# An antibody Fv against the toxin RelE, edit by edit

A glutamate on a loop of the target stood out at this site, ringed by asparagine and arginine side chains from the antibody's CDR-H2. The target was the addiction module toxin RelE from Bacteroidota. All structures and binding effects described here were computed, and however reasonable they look, none was measured.

Target sequence: MSFSISTLPLFDKQAKRLAKKYPSIKNDLAELIEKLADEPEQGTALGNGFYKIRLAIASKGKGKSGGARVITYVKVAHNNVYLTSIFDKSEKSTITDKELEQIFKLVP

Starting Fv: VH: QVQLVQSGAEVKKPGASVKVSCKAFGYKFTYFNLHWVRQAPGQGLEWVGWINPYNGRTNYAQKFQGRVTMTRDTSISTAYMELSRLRSDDTAVYYCARLKTKFSDDDDEDYWGQGTMVTVSS VL: DIQMTQSPSSVSASVGDRVTIACRASQSISGWLNWYQQRPGKAPQLLIYAASNLQSGVPSRFSGSGSGTDFTLTINSLQPEDFATYYCQQTKKTPWTFGGGTKLEIK

Co-folded model of the target and the binder:
Amino acid sequence: MSFSISTLPLFDKQAKRLAKKYPSIKNDLAELIEKLADEPEQGTALGNGFYKIRLAIASKGKGKSGGARVITYVKVAHNNVYLTSIFDKSEKSTITDKELEQIFKLVP
Amino acid sequence: QVQLVQSGAEVKKPGASVKVSCKAFGYKFTYFNLHWVRQAPGQGLEWVGWINPYNGRTNYAQKFQGRVTMTRDTSISTAYMELSRLRSDDTAVYYCARLKTKFSDDDDEDYWGQGTMVTVSS
Amino acid sequence: DIQMTQSPSSVSASVGDRVTIACRASQSISGWLNWYQQRPGKAPQLLIYAASNLQSGVPSRFSGSGSGTDFTLTINSLQPEDFATYYCQQTKKTPWTFGGGTKLEIK
């Protein structure tokens, strides 16, 4: 059974900004979305259903570390994954527990 | 430093069950899926399944469905793989591993346990 | 299940040689491929992840290339310590299947 992938408005805004900077972002995300539909619990478990996933940015250049990070929330009982946030590692080094708490309030 | 330490070798008769343990050191056990991979003597690697230690969810290769059970005890950072109705062709070294993928963080590494030899003979 | 076919099954080469090992997936795995080295009696060690990314600590003489269904591991300037068996593994879809392995013998 595959999972449905949804996005939060926060993610949409952040992804749109990154797409202007890195033209490959749409294709990079499409690959991730395909994987999440099959295996939703990708990346590092942050607790309470949240995961942090490294997204390599093809247009950022080979050999560059960091890429982007995608924060997901996995609702296993509903077969739903929410893409909640995306950020460039070079602009933001980590996500805090307080930030995750605020994001959780936004999940339907 | 990260380390996965497995239980010792087992000798079993056909039809029995075996339960191999894998204790994690040096990282937050619930943050990463733990995979089980086996290798029959002189043969290649075969993926058995994974467990998500945070929530206990599992995924097994179809070959092992109905015979394998993966569990964990988060209080002691230990994963378990139990294989039932053993056959001689289950003779293998069983590894637990924290595997890296395209979506793993840059700071994440792969780590493998030392392996547990399970011998099934009459 | 996605089948992974490695070739050759074994190869003999001399120190200093360039060796290539091929891995083919039965369906597209995009770039979701790992390469491992396994020395006798030891657990496998990751060399390459995501088809072409060199794992930290792995010598630069190792490289990976390919996408879709066809992938290559290359070892430039073969060293004595490279005597081992090499496995590819797809990580796109469970089960995370391995290739059959390539045994590298150094003369």
């Amino acid at each position: 059974m595959s999972f449905s992938i949804s996005t939060l408005p926060l993610f949409d805004k952040q992804a749109k900004r990154l797409a202007k900077k890195y033209p490959s972002i749409k294709n990079d995300l499409a690959e991730l979305i395909e994987k999440l539909a099959d295996e939703p619990e990708q990346g590092t478990a942050l607790g309470n259903g949240f995961y942090k996933i490294r997204l390599a940015i093809a247009s950022k250049g080979k050999g560059k570390s960091g890429g982007a990070r995608v924060i997901t929330y996995v609702k296993v009982a509903h077969n739903n994954v929410y893409l909640t946030s995306i950020f460039d590692k070079s602009e933001k080094s980590t996500i805090t527990d307080k930030e995750l708490e605020q994001i959780f309030k936004l999940v339907p | 430093q990260v380390q996965l330490v497995q239980s010792g070798a087992e000798v079993k008769k056909p039809g029995a069950s075996v339960k191999v343990s894998c204790k994690a050191f040096g990282y937050k056990f619930t943050y990463f899926n733990l995979h089980w991979v086996r290798q029959a003597p002189g043969q290649g690697l075969e993926w058995v399944g994974w467990i998500n230690p945070y929530n206990g969810r599992t995924n097994y290769a179809q070959k092992f469905q109905g015979r394998v059970t993966m569990t964990r005890d988060t209080s002691i950072s230990t994963a378990y793989m139990e294989l039932s109705r053993l056959r001689s062709d289950d003779t293998a070294v069983y590894y637990c591993a924290r595997l890296k993928t395209k979506f793993s963080d840059d700071d994440d590494e792969d780590y493998w346990g030392q392996g547990t030899m399970v011998t099934v003979s009459s | 299940d996605i089948q992974m076919t490695q070739s050759p099954s074994s190869v003999s080469a001399s120190v200093g040689d360039r060796v290539t090992i091929a891995c083919r997936a039965s369906q597209s795995i995009s770039g979701w491929l790992n390469w491992y080295q396994q020395r006798p009696g030891k657990a496998p060690q990751l060399l390459i992840y995501a088809a072409s990314n060199l794992q930290s600590g792995v010598p630069s003489r190792f490289s990976g290339s390919g996408s879709g269904t066809d992938f290559t591991l290359t070892i430039n300037s073969l060293q004595p310590e490279d005597f081992a068996t090499y496995y590819c593994q797809q990580t796109k879809k469970t089960p995370w299947t391995f290739g059959g392995g390539t045994k590298l013998e150094i003369k």

HC and LC mark the antibody's heavy and light chains, and numbering runs sequentially along each chain. The glutamate was target E41. Elsewhere, CDR-H3 lay against the strand bearing target K52, I53 and R54, while the LC met the helix bearing target E31, E34 and K35. Each design was compared with its parent, the best design up to that point.

## LC S52Y

With LC S52Y, predicted binding was unchanged. This CDR-L2 serine had only grazed target K62, and the tyrosine found no lasting partner, so the position seemed too peripheral for a larger side chain to help. The serine stayed.

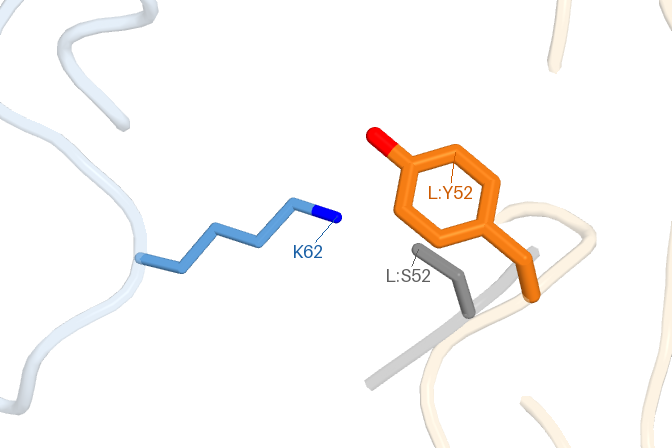
LC S52Y near target K62, with the old side chain in gray, the new one in orange and target residues in blue. These views use one predicted model apiece and draw its polar contacts as dashes; the discussion ignores those that don't recur across predictions.

## LC K92E

The design carrying LC K92E was predicted to bind far more weakly. In CDR-L3, the lysine had formed a salt bridge with target E34 and a backbone hydrogen bond to target K35. With glutamate, the complex could not be modelled reliably, plausibly because one acid now faced another. The lysine was retained.

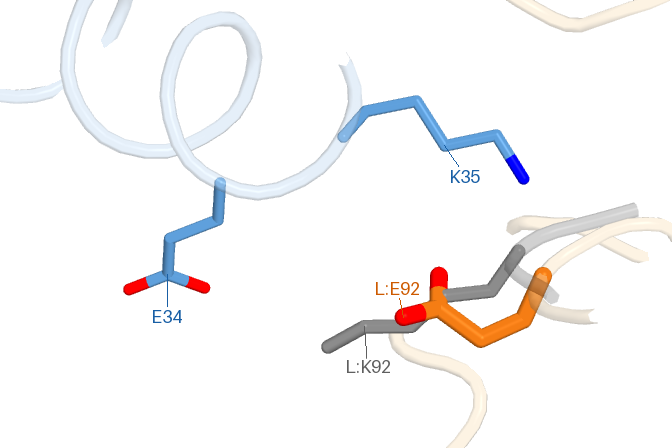
LC K92E with target E34 and K35.

## HC F103Y

HC F103Y improved predicted binding. The CDR-H3 phenylalanine had rested against target L32, K35 and I53, its backbone hydrogen-bonded to that of target R54. Tyrosine preserved all this, added a hydrogen bond to the backbone of target L32 and reached target Q42. A hydroxyl apparently suited this partly polar niche, although packing was lost between HC Y54 and target G47 and between LC W32 and target E31. This design became the parent.

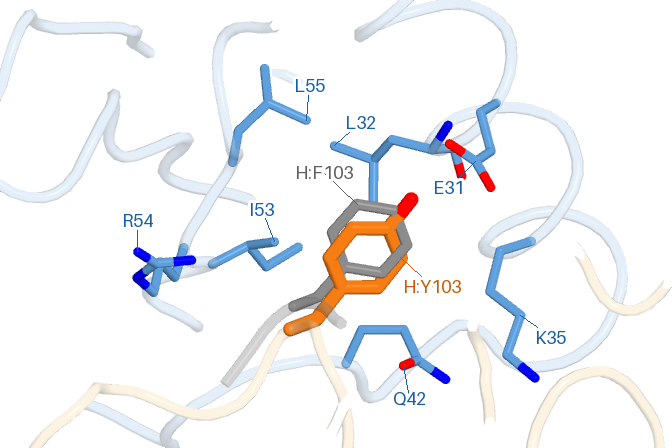
HC F103Y among target L32, K35, Q42, I53 and R54.

## LC T91V

LC T91V made no appreciable difference to predicted binding. The CDR-L3 threonine had hydrogen-bonded to target K35 through its backbone, whereas valine only brushed that lysine, and HC Y54 returned to target G47. The threonine's hydroxyl seemed to contribute little. The edit was not carried forward.

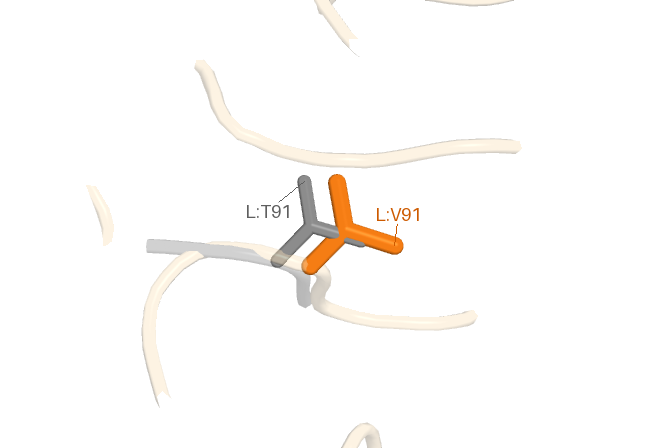
LC T91V, with no target residue near enough to be drawn.

## HC K102E

Predicted binding held level with HC K102E, a charge reversal in CDR-H3. The salt bridge to target E31 gave way to a glancing contact with target R54, and HC Y103 lost its hydrogen bond to target L32. Why these losses cost so little was not evident, though exposed salt bridges often add little in water. The parent stood.

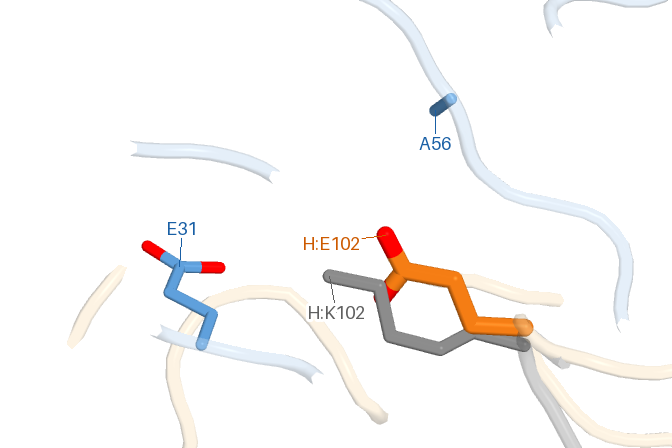
HC K102E with target E31 and A56.

## HC N55E

HC N55E left predicted binding unchanged. A CDR-H2 hydrogen bond to target E41 was replaced by a close approach of two negative charges. Next door, HC Y54 gained packing against target G47 and a hydrogen bond to target N48, which may have offset the repulsion. The asparagine was kept.

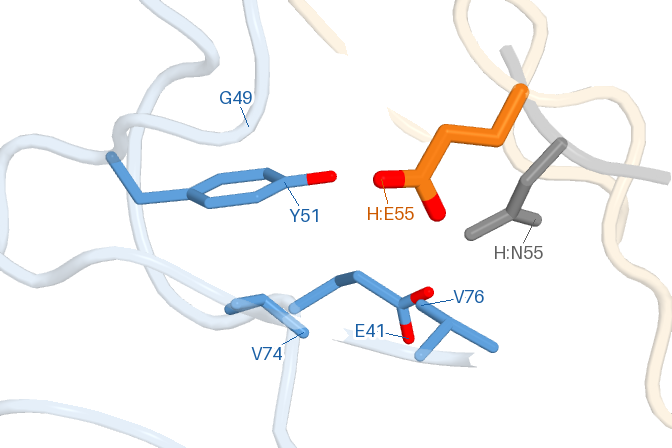
HC N55E beside target E41, G49, Y51 and V76.

## HC Y103K

HC Y103K sharply reduced predicted binding. The tyrosine had been seated among target L32, K35, Q42 and I53, and with lysine no dependable arrangement of the complex emerged. A positive charge was probably costly to place among nonpolar side chains and beside target K35. The edit was dropped.

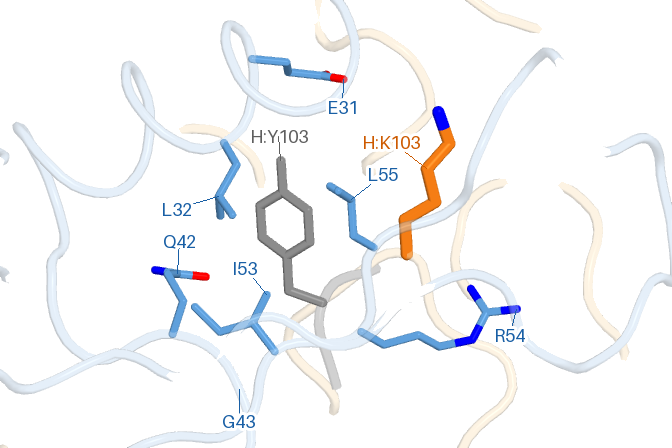
HC Y103K laid onto the parent's pose, with target L32, Q42, I53 and R54.

## HC D105Y

With HC D105Y, the Fv was predicted to bind more weakly. In the parent, this CDR-H3 aspartate had paired with target K52. The tyrosine instead lay against and hydrogen-bonded to target K20, with the antibody docked differently. The acid had presumably helped hold the loop on this basic surface, and it remained in place.

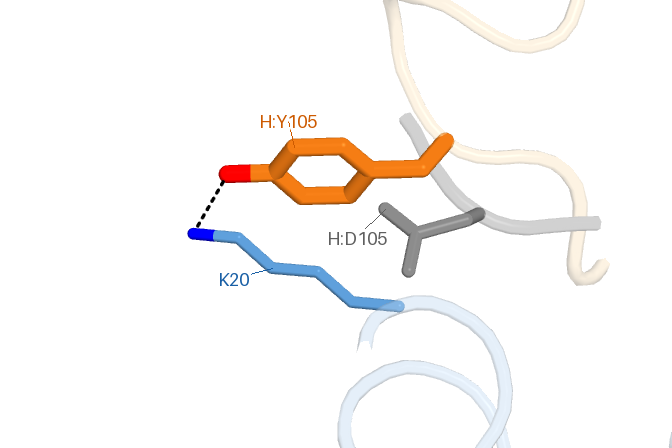
HC D105Y and target K20, with the parent laid onto the new pose.

## HC D106R

Predicted binding fell steeply with HC D106R. The CDR-H3 aspartate had leaned on target R54 and formed salt bridges with target R54 and R69. The new design gave no trustworthy model of the complex, most likely because it brought an arginine up against those arginines. It was set aside.

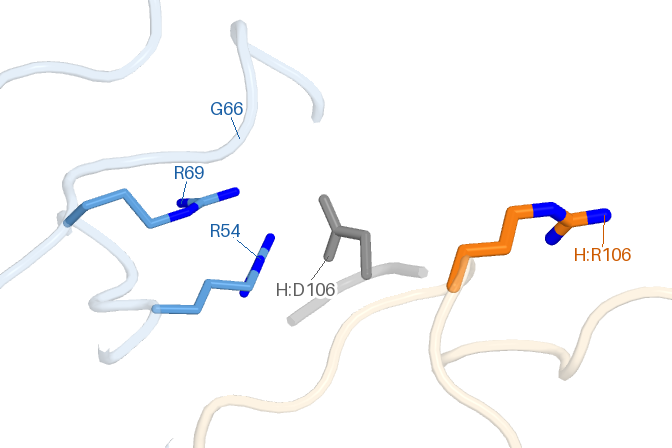
HC D106R laid onto the parent's pose, with target R54, G66 and R69.

## LC W32N

The LC W32N design was predicted to bind more tightly. The CDR-L1 tryptophan had hydrogen-bonded to target E31 and covered target K35, while asparagine made no persistent contact. Packing appeared between HC Y54 and target G47 and between LC W96 and target E39. Against that, HC Y31 lost its packing with target A45, and HC Y103 lost its hydrogen bond to target L32 and its contact with target Q42.

These exchanges did not clearly explain the gain, although removing a bulky ring may have let the Fv settle better. The edit was carried forward.

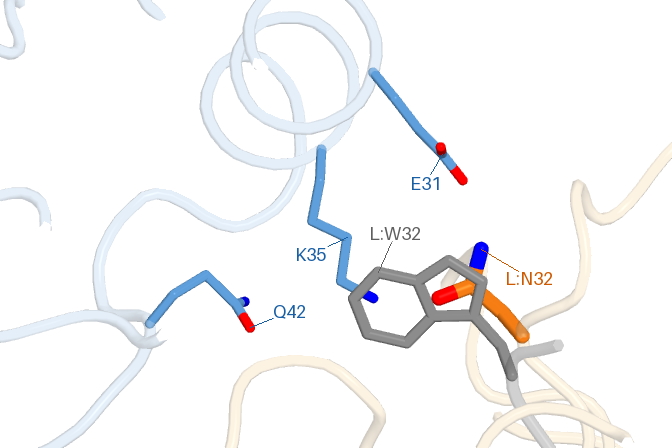
LC W32N with target E31, K35 and Q42.

## HC N33Q

Predicted binding was improved by HC N33Q in CDR-H1. Both amides merely skimmed target E41, and the new packing was elsewhere, between HC Y54 and target A45. Any benefit of the longer side chain was therefore probably indirect. This design took over as parent.

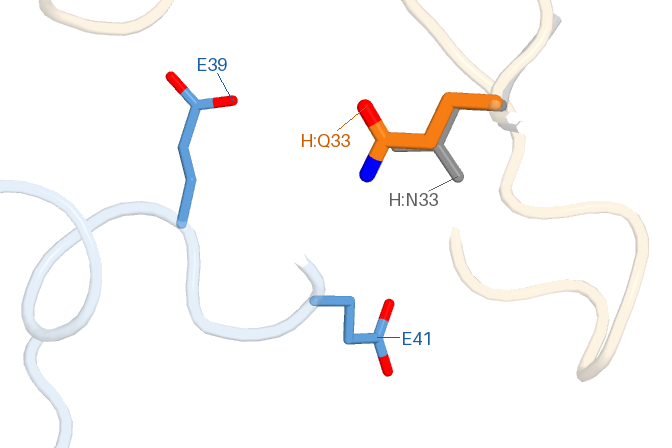
HC N33Q near target E39 and E41.

## HC N52D

HC N52D reduced predicted binding. The CDR-H2 asparagine had hydrogen-bonded to target E41 and Y51. Aspartate kept the bond to target Y51 but set a negative charge against target E41. That repulsion seemed to outweigh new hydrogen bonds from HC Q33, W50 and Y54 to target E41, E39 and G49, respectively. The parent was retained.

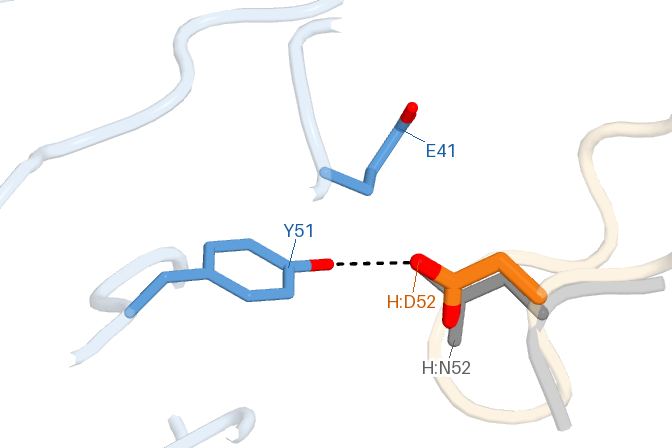
HC N52D with target E41 and Y51.

## HC N52R

With HC N52R, predicted binding was greatly reduced. Arginine pressed against target E41 and Y51 and hydrogen-bonded to the backbone of target E41 and G43, but formed no salt bridge. HC Y54 gained a hydrogen bond to target G49, while LC T94 lost its bond to target E39. Taken with the aspartate, this suggested a position suited to a compact, neutral hydrogen-bond donor. The asparagine stayed.

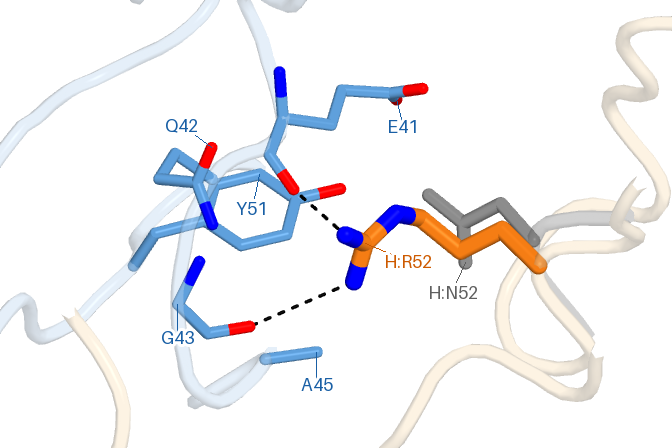
HC N52R among target E41, G43, A45 and Y51.

## HC Y31R and LC W96Y

The design combining HC Y31R and LC W96Y was predicted to bind more tightly. In CDR-H1, arginine reproduced the tyrosine's packing against target T44 and its backbone pairing with target A45. In CDR-L3, the new tyrosine kept the tryptophan's packing and hydrogen bond with target E39 and added a hydrogen bond to target K35. HC W50 also bonded to target E39, as LC T94 let go of it. Neither edit was tried alone, so the gain could not be assigned to either. Both were kept.

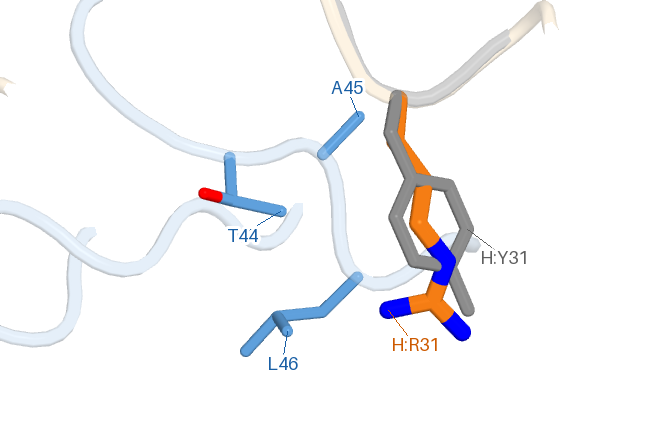
HC Y31R with target T44, A45 and L46.

## HC Y103T

Predicted binding was essentially unchanged by HC Y103T. Threonine gave up the ring's contacts with target L32 and K35, but still touched target I53, kept the backbone bond to target R54 and hydrogen-bonded to target Q42. In this parent, a small hydroxyl-bearing residue could apparently stand in for tyrosine. The edit was not adopted.

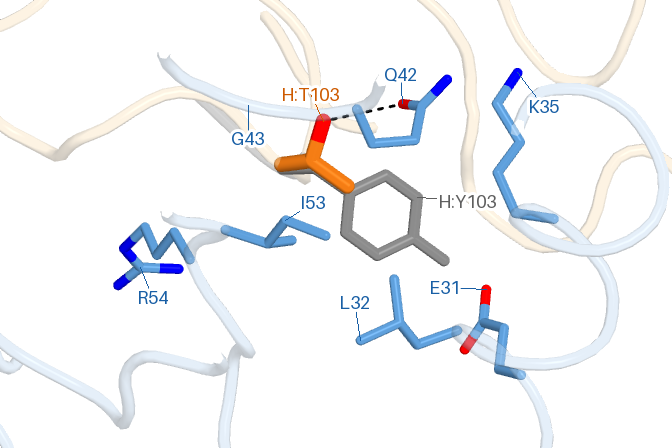
HC Y103T among target L32, K35, Q42, I53 and R54.

## The resulting Fv and what RelE favored

The best design carried HC Y31R, N33Q and F103Y with LC W32N and W96Y. It was predicted to bind far more tightly than the starting Fv, and its interface was modelled with confidence.

Final Fv: VH: QVQLVQSGAEVKKPGASVKVSCKAFGYKFTRFQLHWVRQAPGQGLEWVGWINPYNGRTNYAQKFQGRVTMTRDTSISTAYMELSRLRSDDTAVYYCARLKTKYSDDDDEDYWGQGTMVTVSS VL: DIQMTQSPSSVSASVGDRVTIACRASQSISGNLNWYQQRPGKAPQLLIYAASNLQSGVPSRFSGSGSGTDFTLTINSLQPEDFATYYCQQTKKTPYTFGGGTKLEIK

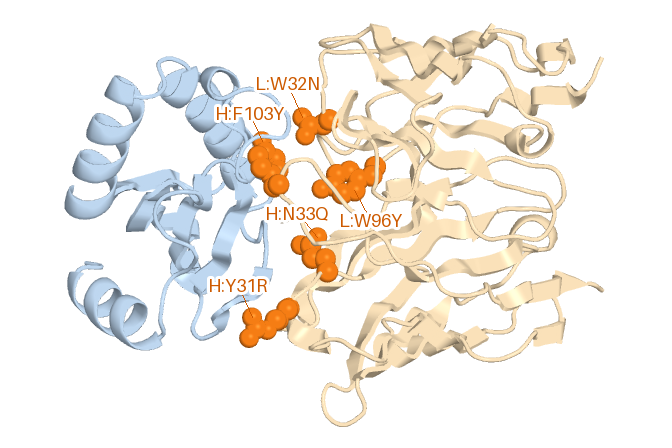
The final complex, with RelE in pale blue, the Fv in pale orange and side chains that differ from the start as orange spheres.

The predictions favored acids at HC 105 and 106, facing the basic patch of target K52, R54 and R69, and a lysine at LC 92, facing target E34. At HC 103, beside target I53, they preferred an uncharged side chain with a hydroxyl. Target E41 was best served by a small neutral amide at HC 52, with HC R57 supplying a salt bridge nearby. Asparagine at LC 32, glutamine at HC 33 and the combination of HC R31 with LC Y96 were also favored, for less certain reasons.

The edits at LC 52, LC 91, HC 55 and HC 102 were tolerated without predicted gain, so a visible contact did not always mark an important residue. The predictions argued against reversing the charge at LC 92 or HC 106, placing lysine at HC 103, trading HC D105 for tyrosine, and putting either an acid or a long basic side chain at HC 52.